Interviewer: The target is the bacterial YCII-related domain-containing protein, and the binder is a nanobody, with each chain numbered sequentially from its first residue as shown.

Target: MNYYALTYKTADNYLEERPKYRAEHLKLATEFVEKGYLVLGGAMENPADEALLIFKAESDKIAISFAENDPYVKNGLVKLWSVRKWNVVVNSFEK

Starting binder: DVQLQASGGGSVQAGGSLRLSCVASQNIFDDYSMGWYRQVPGSQRERVALIILDSTFYAGSVEGRFTISRDNAKNSIYLQMNNLKPEDSAVYYCRASYRREYWGQGTQVTVSS

Folding the sequences together gives this model.
């Protein structure tokens, strides 16, 4: 099992357009949480120009598939996304 | 490039079953997310089922009735559709995706009352 960081750069209209797609987005996120993949997710504040989603999975395919099925990505609320393997050195959630 | 060919659609009465098949022209890579989507005229394609590694995901409207599966030896995925309803009528598309997506041509499913 590895950790992967999915980062979003949000579009200028992200906060304005987000309500239209938020239910579908959170439903997808819940599905990935229930499968044990999505550990944490959220947007930055002041400004909300980035989001970070942390996955625990055997492959980056899981995080990539999330982005590729995310209504925020599909509808242009995210202008750029990337997935990187994260070498976690300190993890207080798994003492 | 991966080419996908979907088949197995047809007409069936409500309560019936169909099995869709999607054959890839090359090995379906272990890294590919595979799925079935459907589209009613005038609407966007909607996700029906995904298979990513060994995990399966279903739209709420089909959960418990549809099953996605994969046969890597045959370069294929399947969608077993049971207890079909008229609202399941649509063109069904298969998709393979890993940073780049490929779509099959659609196969029509028609469920009569």

Designer: Every structure and every effect discussed here is computed; none has been put to the test at the bench.

Interviewer: The first variant carries two substitutions in CDR2, L50V and L53M. Could they give the binder a tighter hold on the target?

Designer: Yes, a tighter hold is predicted, by a plain margin. In the starting design, L50 packs against the target's N69, and L53 against its K61 and I62. V50 makes only marginal contact with S65 and N69, while M53 keeps I62 alone. Elsewhere, the binder's R45 gains a backbone hydrogen bond to K74, and R95 now packs on E68. The edited positions touch less than before, so the contacts don't really explain the gain, and the two substitutions can't be separated. Both carry forward into the new reference.

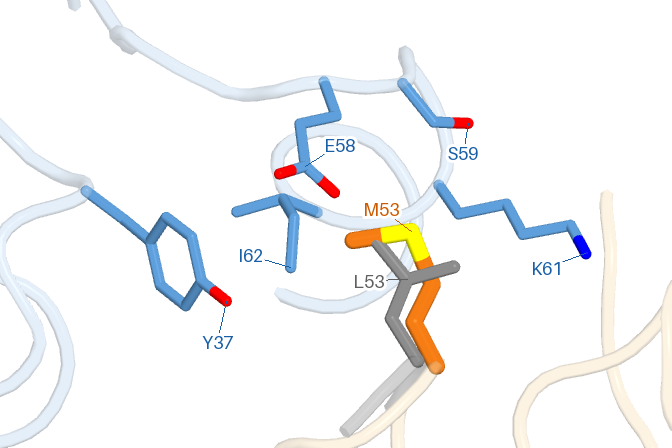
Close-up of L53M, with the old side chain in gray, the new one in orange, and target residues Y37, E58, S59, K61 and I62 in blue. Throughout, dashed lines are the polar contacts of just the one model drawn; a bond that most other predictions lack is treated as absent in the text.

Interviewer: Next is R99Y, in CDR3. What's it likely to do to binding?

Designer: Likely diminish it, and by a lot. In the reference, R99 forms a salt bridge with the target's D60, packs on I64, and makes a backbone hydrogen bond to E68. With Y99 the model finds no placement it trusts, so there are no new contacts to read. Tyrosine is large enough to pack, but it has no positive charge to offer D60, which probably matters here. The reference stays as it was.

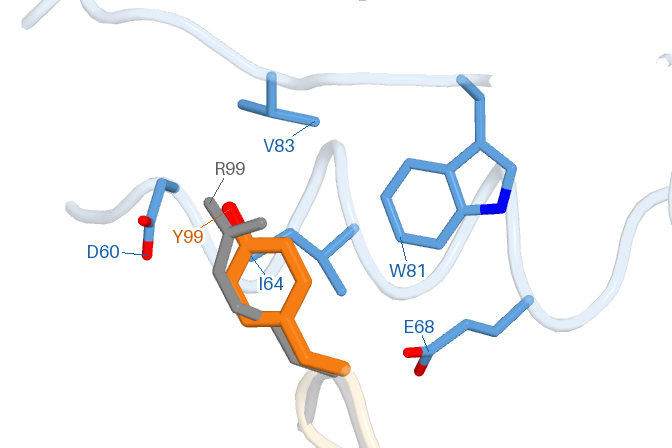
Close-up of R99Y beside target residues D60, I64, E68, W81 and V83.

Interviewer: Does pairing S33Q, in CDR1, with R99F compromise recognition of the target?

Designer: Yes, recognition is badly compromised in the prediction. S33 only grazes the target's K61 and S65, whereas R99 has the salt bridge to D60, the packing on I64 and the backbone bond to E68. Again the binder's position can't be modelled with confidence. Phenylalanine is uncharged, so losing the attraction to D60 is a likely contributor, but S33Q may share the blame. Neither substitution is kept.

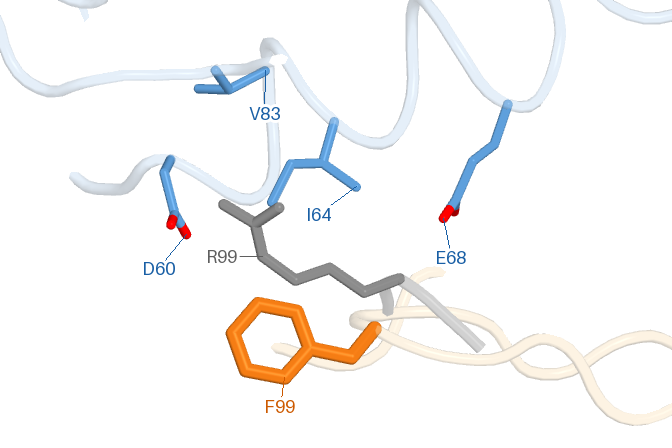
Close-up of R99F, laid onto the reference's pose, with target residues D60, I64, E68 and V83.

Interviewer: Please excuse the basic question, but what do I52M, in CDR2, and R99V do to affinity for the target?

Designer: They're predicted to reduce it sharply. I52 packs on a greasy patch of the target, F32 and I62, and also touches K61 and S65. R99 holds D60, I64 and E68 as before. The variant gives no dependable pose. Valine is small and neutral, so it can't replace arginine's charge, but the pair doesn't tell us what methionine at 52 does alone. The reference is unchanged.

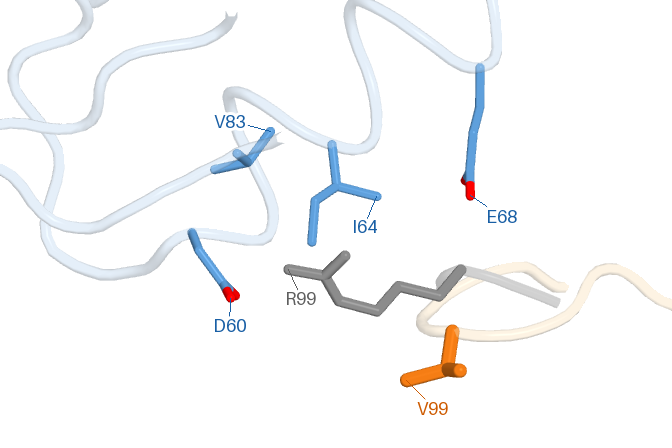
Close-up of R99V, laid onto the reference's pose, with target residues D60, I64, E68 and V83.

Interviewer: Weaker or stronger: the binder with S55L, also in CDR2?

Designer: Weaker, and far weaker by prediction. S55 is a small polar residue that hydrogen-bonds to the target's Y37 and packs against it. L55 leaves the model without a credible docking. Leucine's side chain is bulkier and can't hydrogen-bond, so it probably forfeits the link to Y37. This is a single substitution, so the loss belongs to it. The reference keeps S55.

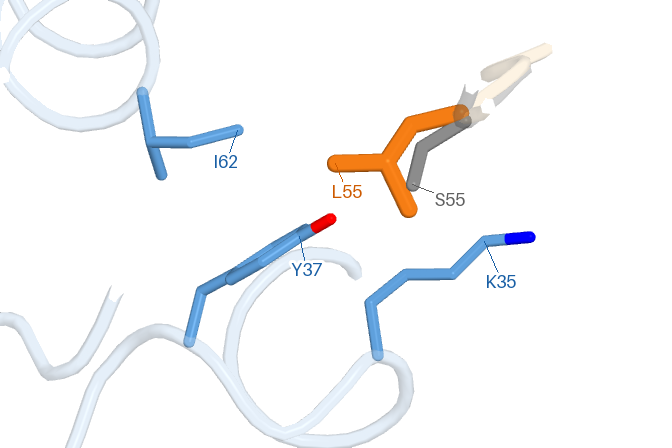
Close-up of S55L, laid onto the reference's pose, with target residues K35, Y37 and I62.

Interviewer: Could T56N and F57M, neighbours in CDR2, give the binder a tighter hold?

Designer: No, a much looser hold is expected. T56 offers a backbone hydrogen bond to the target's K35, while F57 packs its ring among E31, F32, K35 and Y37. No reliable arrangement survives the double change. Methionine is greasy but not aromatic, which may suit that pocket less well. Still, T56N came along with it, so the blame can't be assigned. Both are dropped.

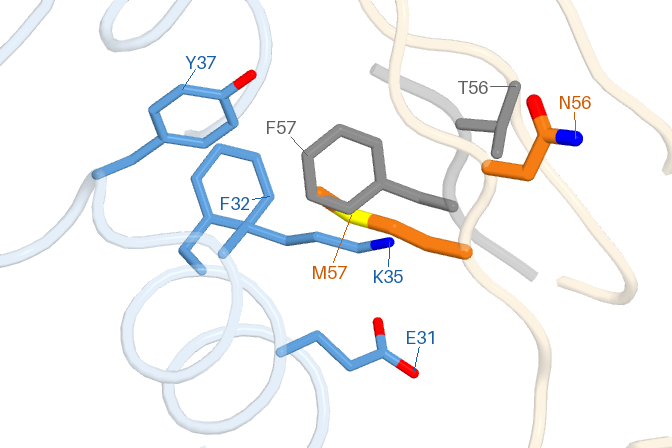
Close-up of F57M and T56N, with target residues E31, F32, K35 and Y37.

Interviewer: What's a pair of asparagines in CDR3, R95N and R99N, likely to do to binding?

Designer: Likely diminish it, again by a large margin. R95 bonds to N69 and to the backbone of E68, and packs on E68; N95 has no lasting contact with the target. N99 keeps the backbone hydrogen bond to E68 but loses the salt bridge to D60 and the packing on I64. The binder's Y37 and E101 pick up contacts with the target's K74, while R45 loses its bond there. Asparagine is shorter and neutral, so the likely cost is lost reach and charge, though the pair hides each one's share. The reference stands.

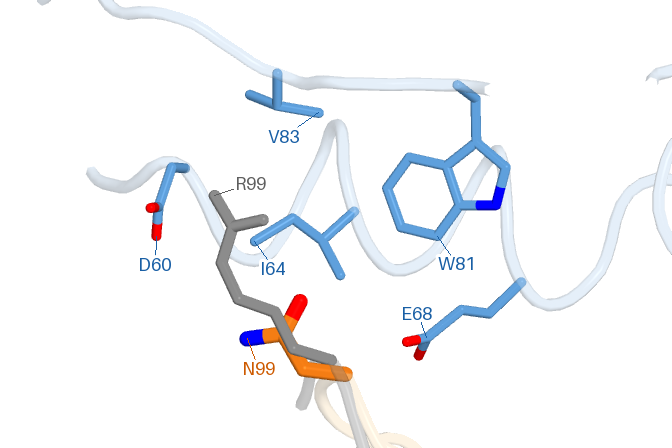
Close-up of R99N, with target residues D60, I64, E68, W81 and V83.

Interviewer: Does D31W, in CDR1, compromise recognition of the target?

Designer: Yes, severely, according to the prediction. D31 lies at the edge of the interface, just brushing the target's K61, and W31 touches it no more than that. The damage shows elsewhere: neighbouring D30 loses its backbone hydrogen bond to K61, R45 loses its own to K74, and R47 no longer packs on N69. Tryptophan swaps a small acid for a bulky neutral ring beside a lysine, a plausible reason for the disruption. D31 stays in the reference.

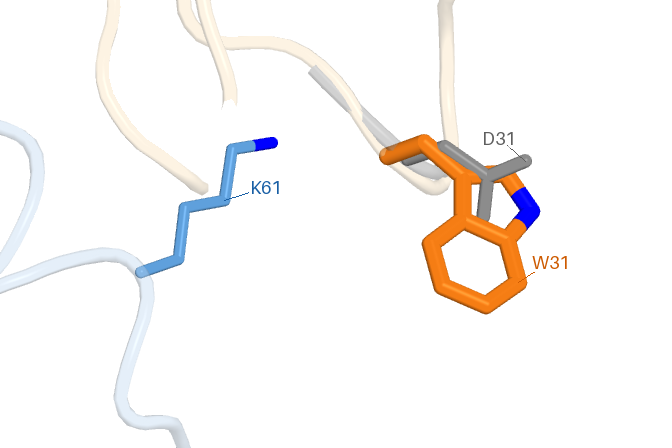
Close-up of D31W beside target residue K61.

Interviewer: And Y58R, in CDR2, with Y98E, in CDR3: what do they do to affinity?

Designer: They lower it greatly in the prediction. Y58 is peripheral, close to the target's E31. Y98 is more involved: it hydrogen-bonds to D60 and packs on D60, K61 and I64. The variant has no trustworthy pose. Glutamate would put a negative charge near D60, which is also negative, so repulsion is a fair suspicion, but Y58R hasn't been separated from it. Neither is adopted.

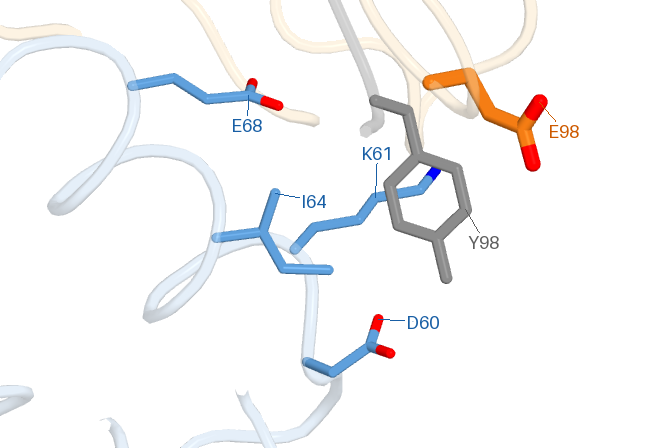
Close-up of Y98E, laid onto the reference's pose, with target residues D60, K61, I64 and E68.

Interviewer: Weaker or stronger: the binder with M53D, which revisits a position changed earlier?

Designer: Stronger, by a plain predicted margin. M53 packs on the target's I62; D53 gives that up for a salt bridge with K61. There is a price, since I52 no longer packs on F32 or K61. The likeliest reading is that pairing opposite charges at this spot is worth more than the greasy contact it replaces. M53D stands alone here, so it earns the credit, and it joins the reference.

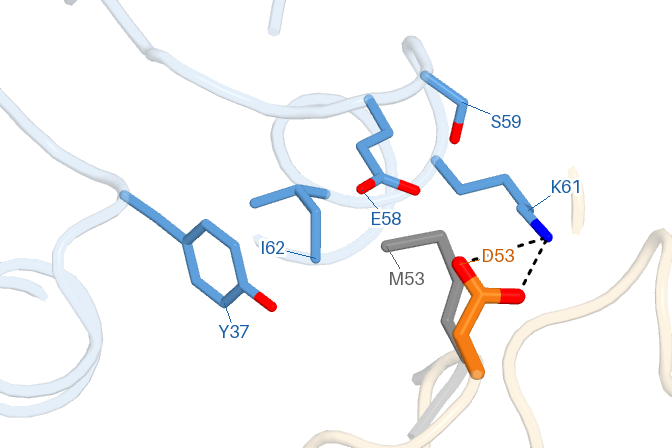
Close-up of M53D, with target residues Y37, E58, S59, K61 and I62.

Interviewer: Could S33D and V50I give this new reference a tighter hold?

Designer: No, a far looser one is predicted. S33 hydrogen-bonds to the target's S65, and D33 keeps that bond but brings its negative charge close to E68. V50 and I50 both make only slight contact with S65 and N69. Meanwhile R95 trades its hydrogen bonds to N69 and the backbone of E68 for a salt bridge with E68, and Y98 stops packing on D60. Repulsion between D33 and E68 may be part of it, but V50I can't be cleared. The reference keeps S33 and V50.

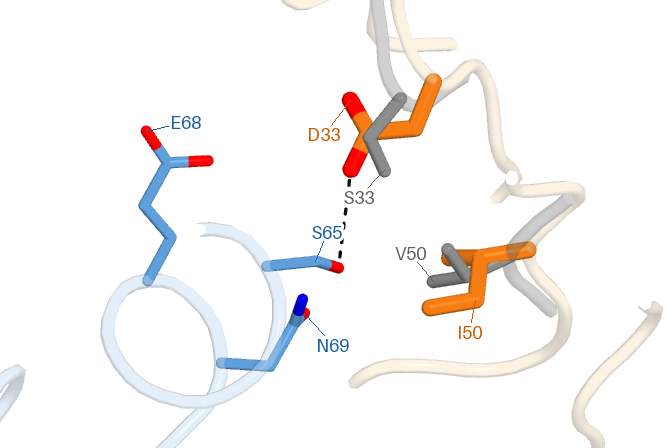
Close-up of S33D and V50I, with target residues S65, E68 and N69.

Interviewer: What's D31E together with I52V likely to do to binding?

Designer: Likely enhance it, by a plain margin. E31 keeps the acidic charge and the same light touch on the target's K61. I52 packs on I62 and S65, and the slimmer V52 packs on both and on K61 too. D53 adds a hydrogen bond to S59, and R99's side chain gains one to the backbone of V83. The extra contacts fit the improvement, but the pair doesn't show which substitution brings it. Both enter the reference.

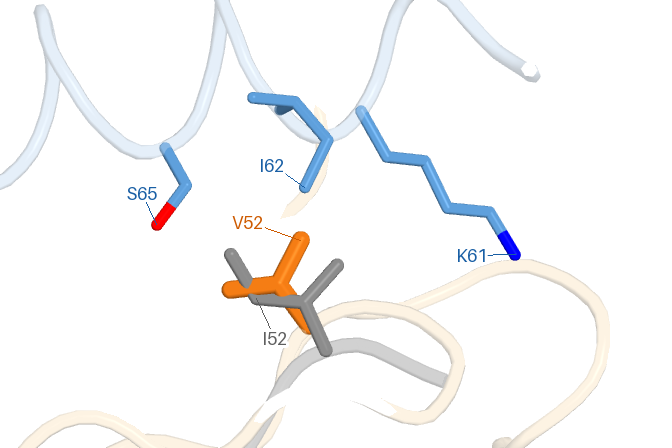
Close-up of I52V, with target residues K61, I62 and S65.

Interviewer: Does V52L compromise recognition?

Designer: Yes, the prediction is plainly worse, though not a collapse. L52 still packs on the target's K61 and I62 but leaves S65. D53 loses its bond to S59, T56 its backbone bond to K35, and Y98 its packing on D60. New contacts from S55 and Y58 don't make up for that. Size alone is a poor explanation, because isoleucine, as large as leucine, served here earlier; the way leucine branches may matter. V52 remains.

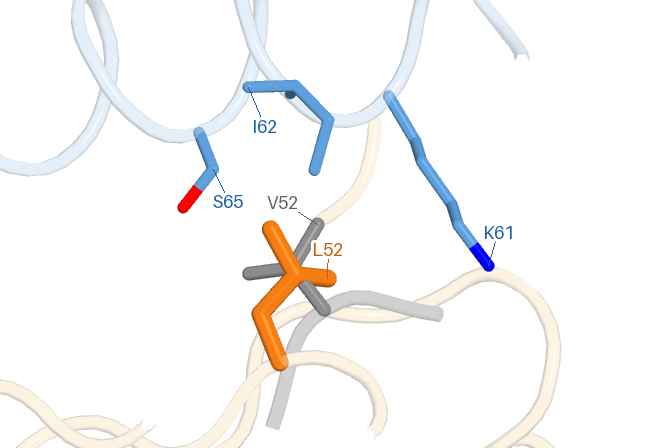
Close-up of V52L, with target residues K61, I62 and S65.

Interviewer: Please excuse another basic question, but what do E31A and Y58K do to affinity?

Designer: They reduce it drastically, by prediction. E31 and Y58 each touch the target only lightly, at K61 and E31 respectively, yet no convincing pose remains once both change. Alanine removes the acidic charge near K61, a possible factor. Contacts this slight don't account for so large a loss, and the two changes aren't separated. The reference is untouched.

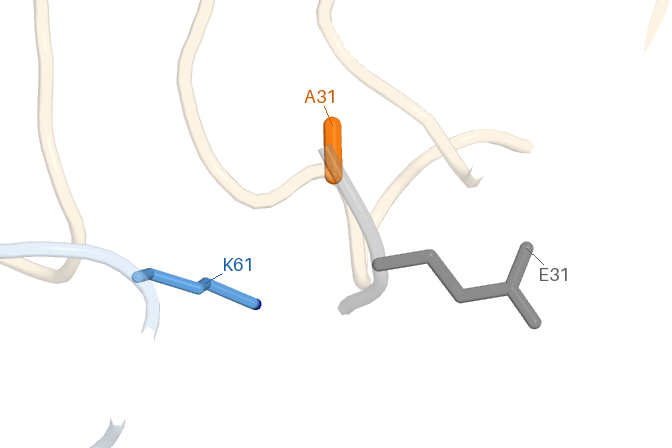
Close-up of E31A, laid onto the reference's pose, beside target residue K61.

Interviewer: Weaker or stronger: the binder with D53Y and F57V?

Designer: Weaker, by a large predicted margin. D53 has its salt bridge with the target's K61 and a hydrogen bond to S59, and F57 fills the space among E31, F32, K35 and Y37. The model can't place the variant with any assurance. Tyrosine lacks the charge for K61, and valine is smaller than phenylalanine and has no ring, so either could be at fault. Both are rejected.

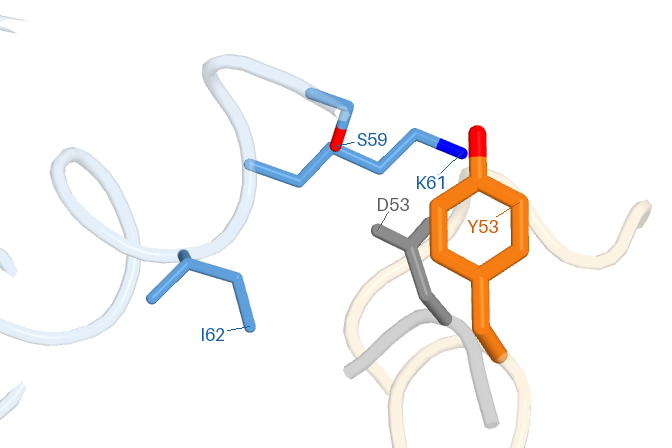
Close-up of D53Y, laid onto the reference's pose, with target residues S59, K61 and I62.

Interviewer: Could Y98H give the binder a tighter hold?

Designer: No, a looser hold is predicted, plainly but not hugely. Y98 hydrogen-bonds to the target's D60 and packs on D60, K61 and I64. H98 stays near the same residues, and E68, but only skims them. Histidine's ring is smaller than tyrosine's, which probably explains the thinner packing. Y98 stays.

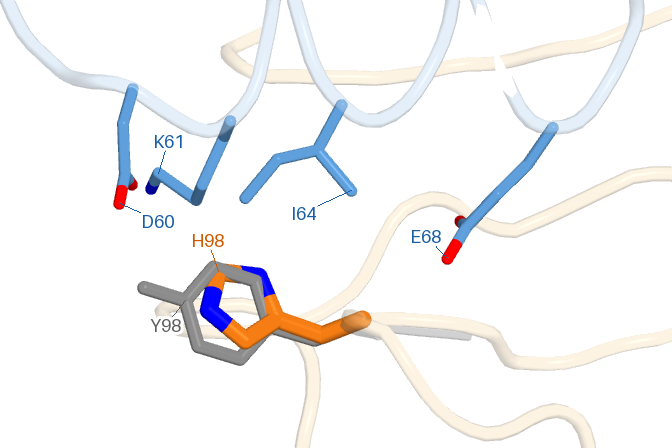
Close-up of Y98H, with target residues D60, K61, I64 and E68.

Interviewer: What's F57Y with S97M, in CDR3, likely to do to binding?

Designer: Likely diminish it, and heavily. F57 has its packing around the target's F32, and S97 hydrogen-bonds to E68. The pair yields no pose worth relying on. Methionine can't renew a hydrogen bond to E68, and tyrosine brings a polar hydroxyl to a place where a purely greasy ring sat. This variant can't say which matters more. The reference holds.

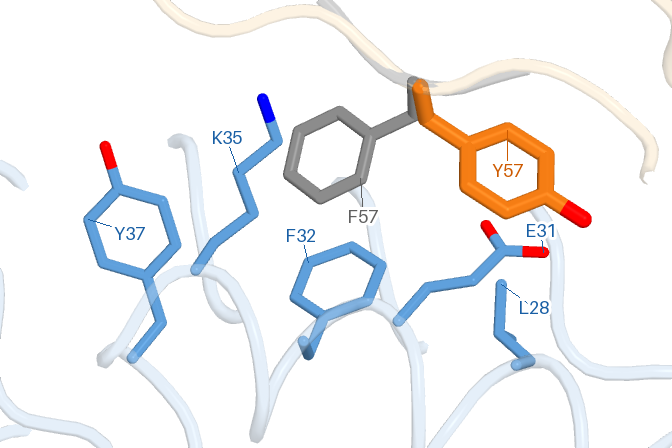
Close-up of F57Y from the pair with S97M, laid onto the reference's pose, with target residues L28, E31, F32, K35 and Y37.

Interviewer: Then take F57Y by itself. Does it compromise recognition?

Designer: Yes, the predicted loss is again large, and the pose is again unreliable. So F57Y is enough to do the damage without S97M, whose own effect stays unknown. The two side chains differ only by a hydroxyl, so that added polar group is the likely problem beside the target's E31, F32, K35 and Y37. F57 is retained.

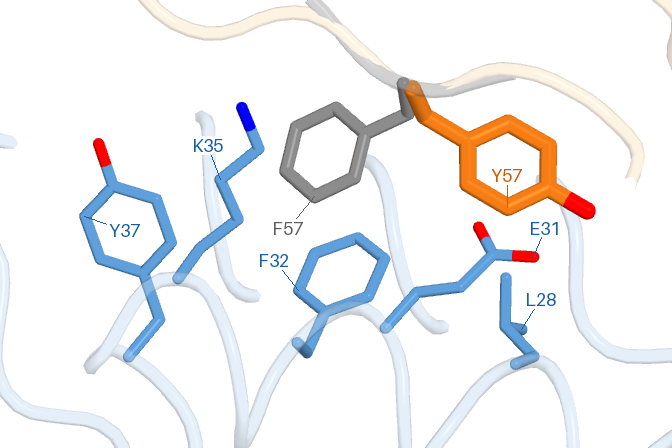
Close-up of F57Y alone, laid onto the reference's pose, with target residues L28, E31, F32, K35 and Y37.

Interviewer: Which design comes out best overall?

Designer: The one with D31E and I52V added to L50V and M53D. Against the starting design it carries D31E, L50V, I52V and L53D, and its binding is predicted to be far better.

Best design: DVQLQASGGGSVQAGGSLRLSCVASQNIFDEYSMGWYRQVPGSQRERVAVIVDDSTFYAGSVEGRFTISRDNAKNSIYLQMNNLKPEDSAVYYCRASYRREYWGQGTQVTVSS

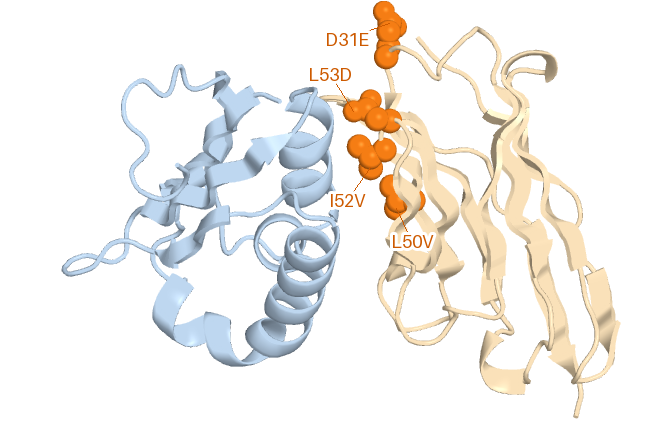
The whole final complex, with the target in pale blue, the binder in pale orange, and the side chains that differ from the start as orange spheres.

Interviewer: So what does this target want from a binder?

Designer: The predictions favor a phenylalanine at 57, packed among the target's E31, F32, K35 and Y37. Tyrosine alone fails there, and methionine and valine fail in company. They favor arginine at 99, facing D60: tyrosine alone is far worse, as are phenylalanine, valine and asparagine in pairs. Position 98 suits tyrosine, since histidine is worse, and an acid near D60 looks risky. Position 55 wants a small polar residue such as serine for Y37, not leucine.

The target's K61 rewards negative charge. Aspartate at 53 is the clearest case, and an acid at 31 seems to help, where tryptophan is harmful and alanine fails alongside another change. At 52, a compact greasy side chain works: valine arrives in a winning pair, and leucine is worse than valine.

Some lessons stay tentative. R95 and S97 reach E68, and R95 also N69, but their replacements were only modelled together with other changes. The same goes for S33, where a new acid near E68 is a suspect rather than a proven fault. Broadly, the predictions favor matching the charges of D60 and K61, keeping the aromatic ring at 57 free of polar additions, and avoiding bulk or lost charge where a small or charged residue already has a partner.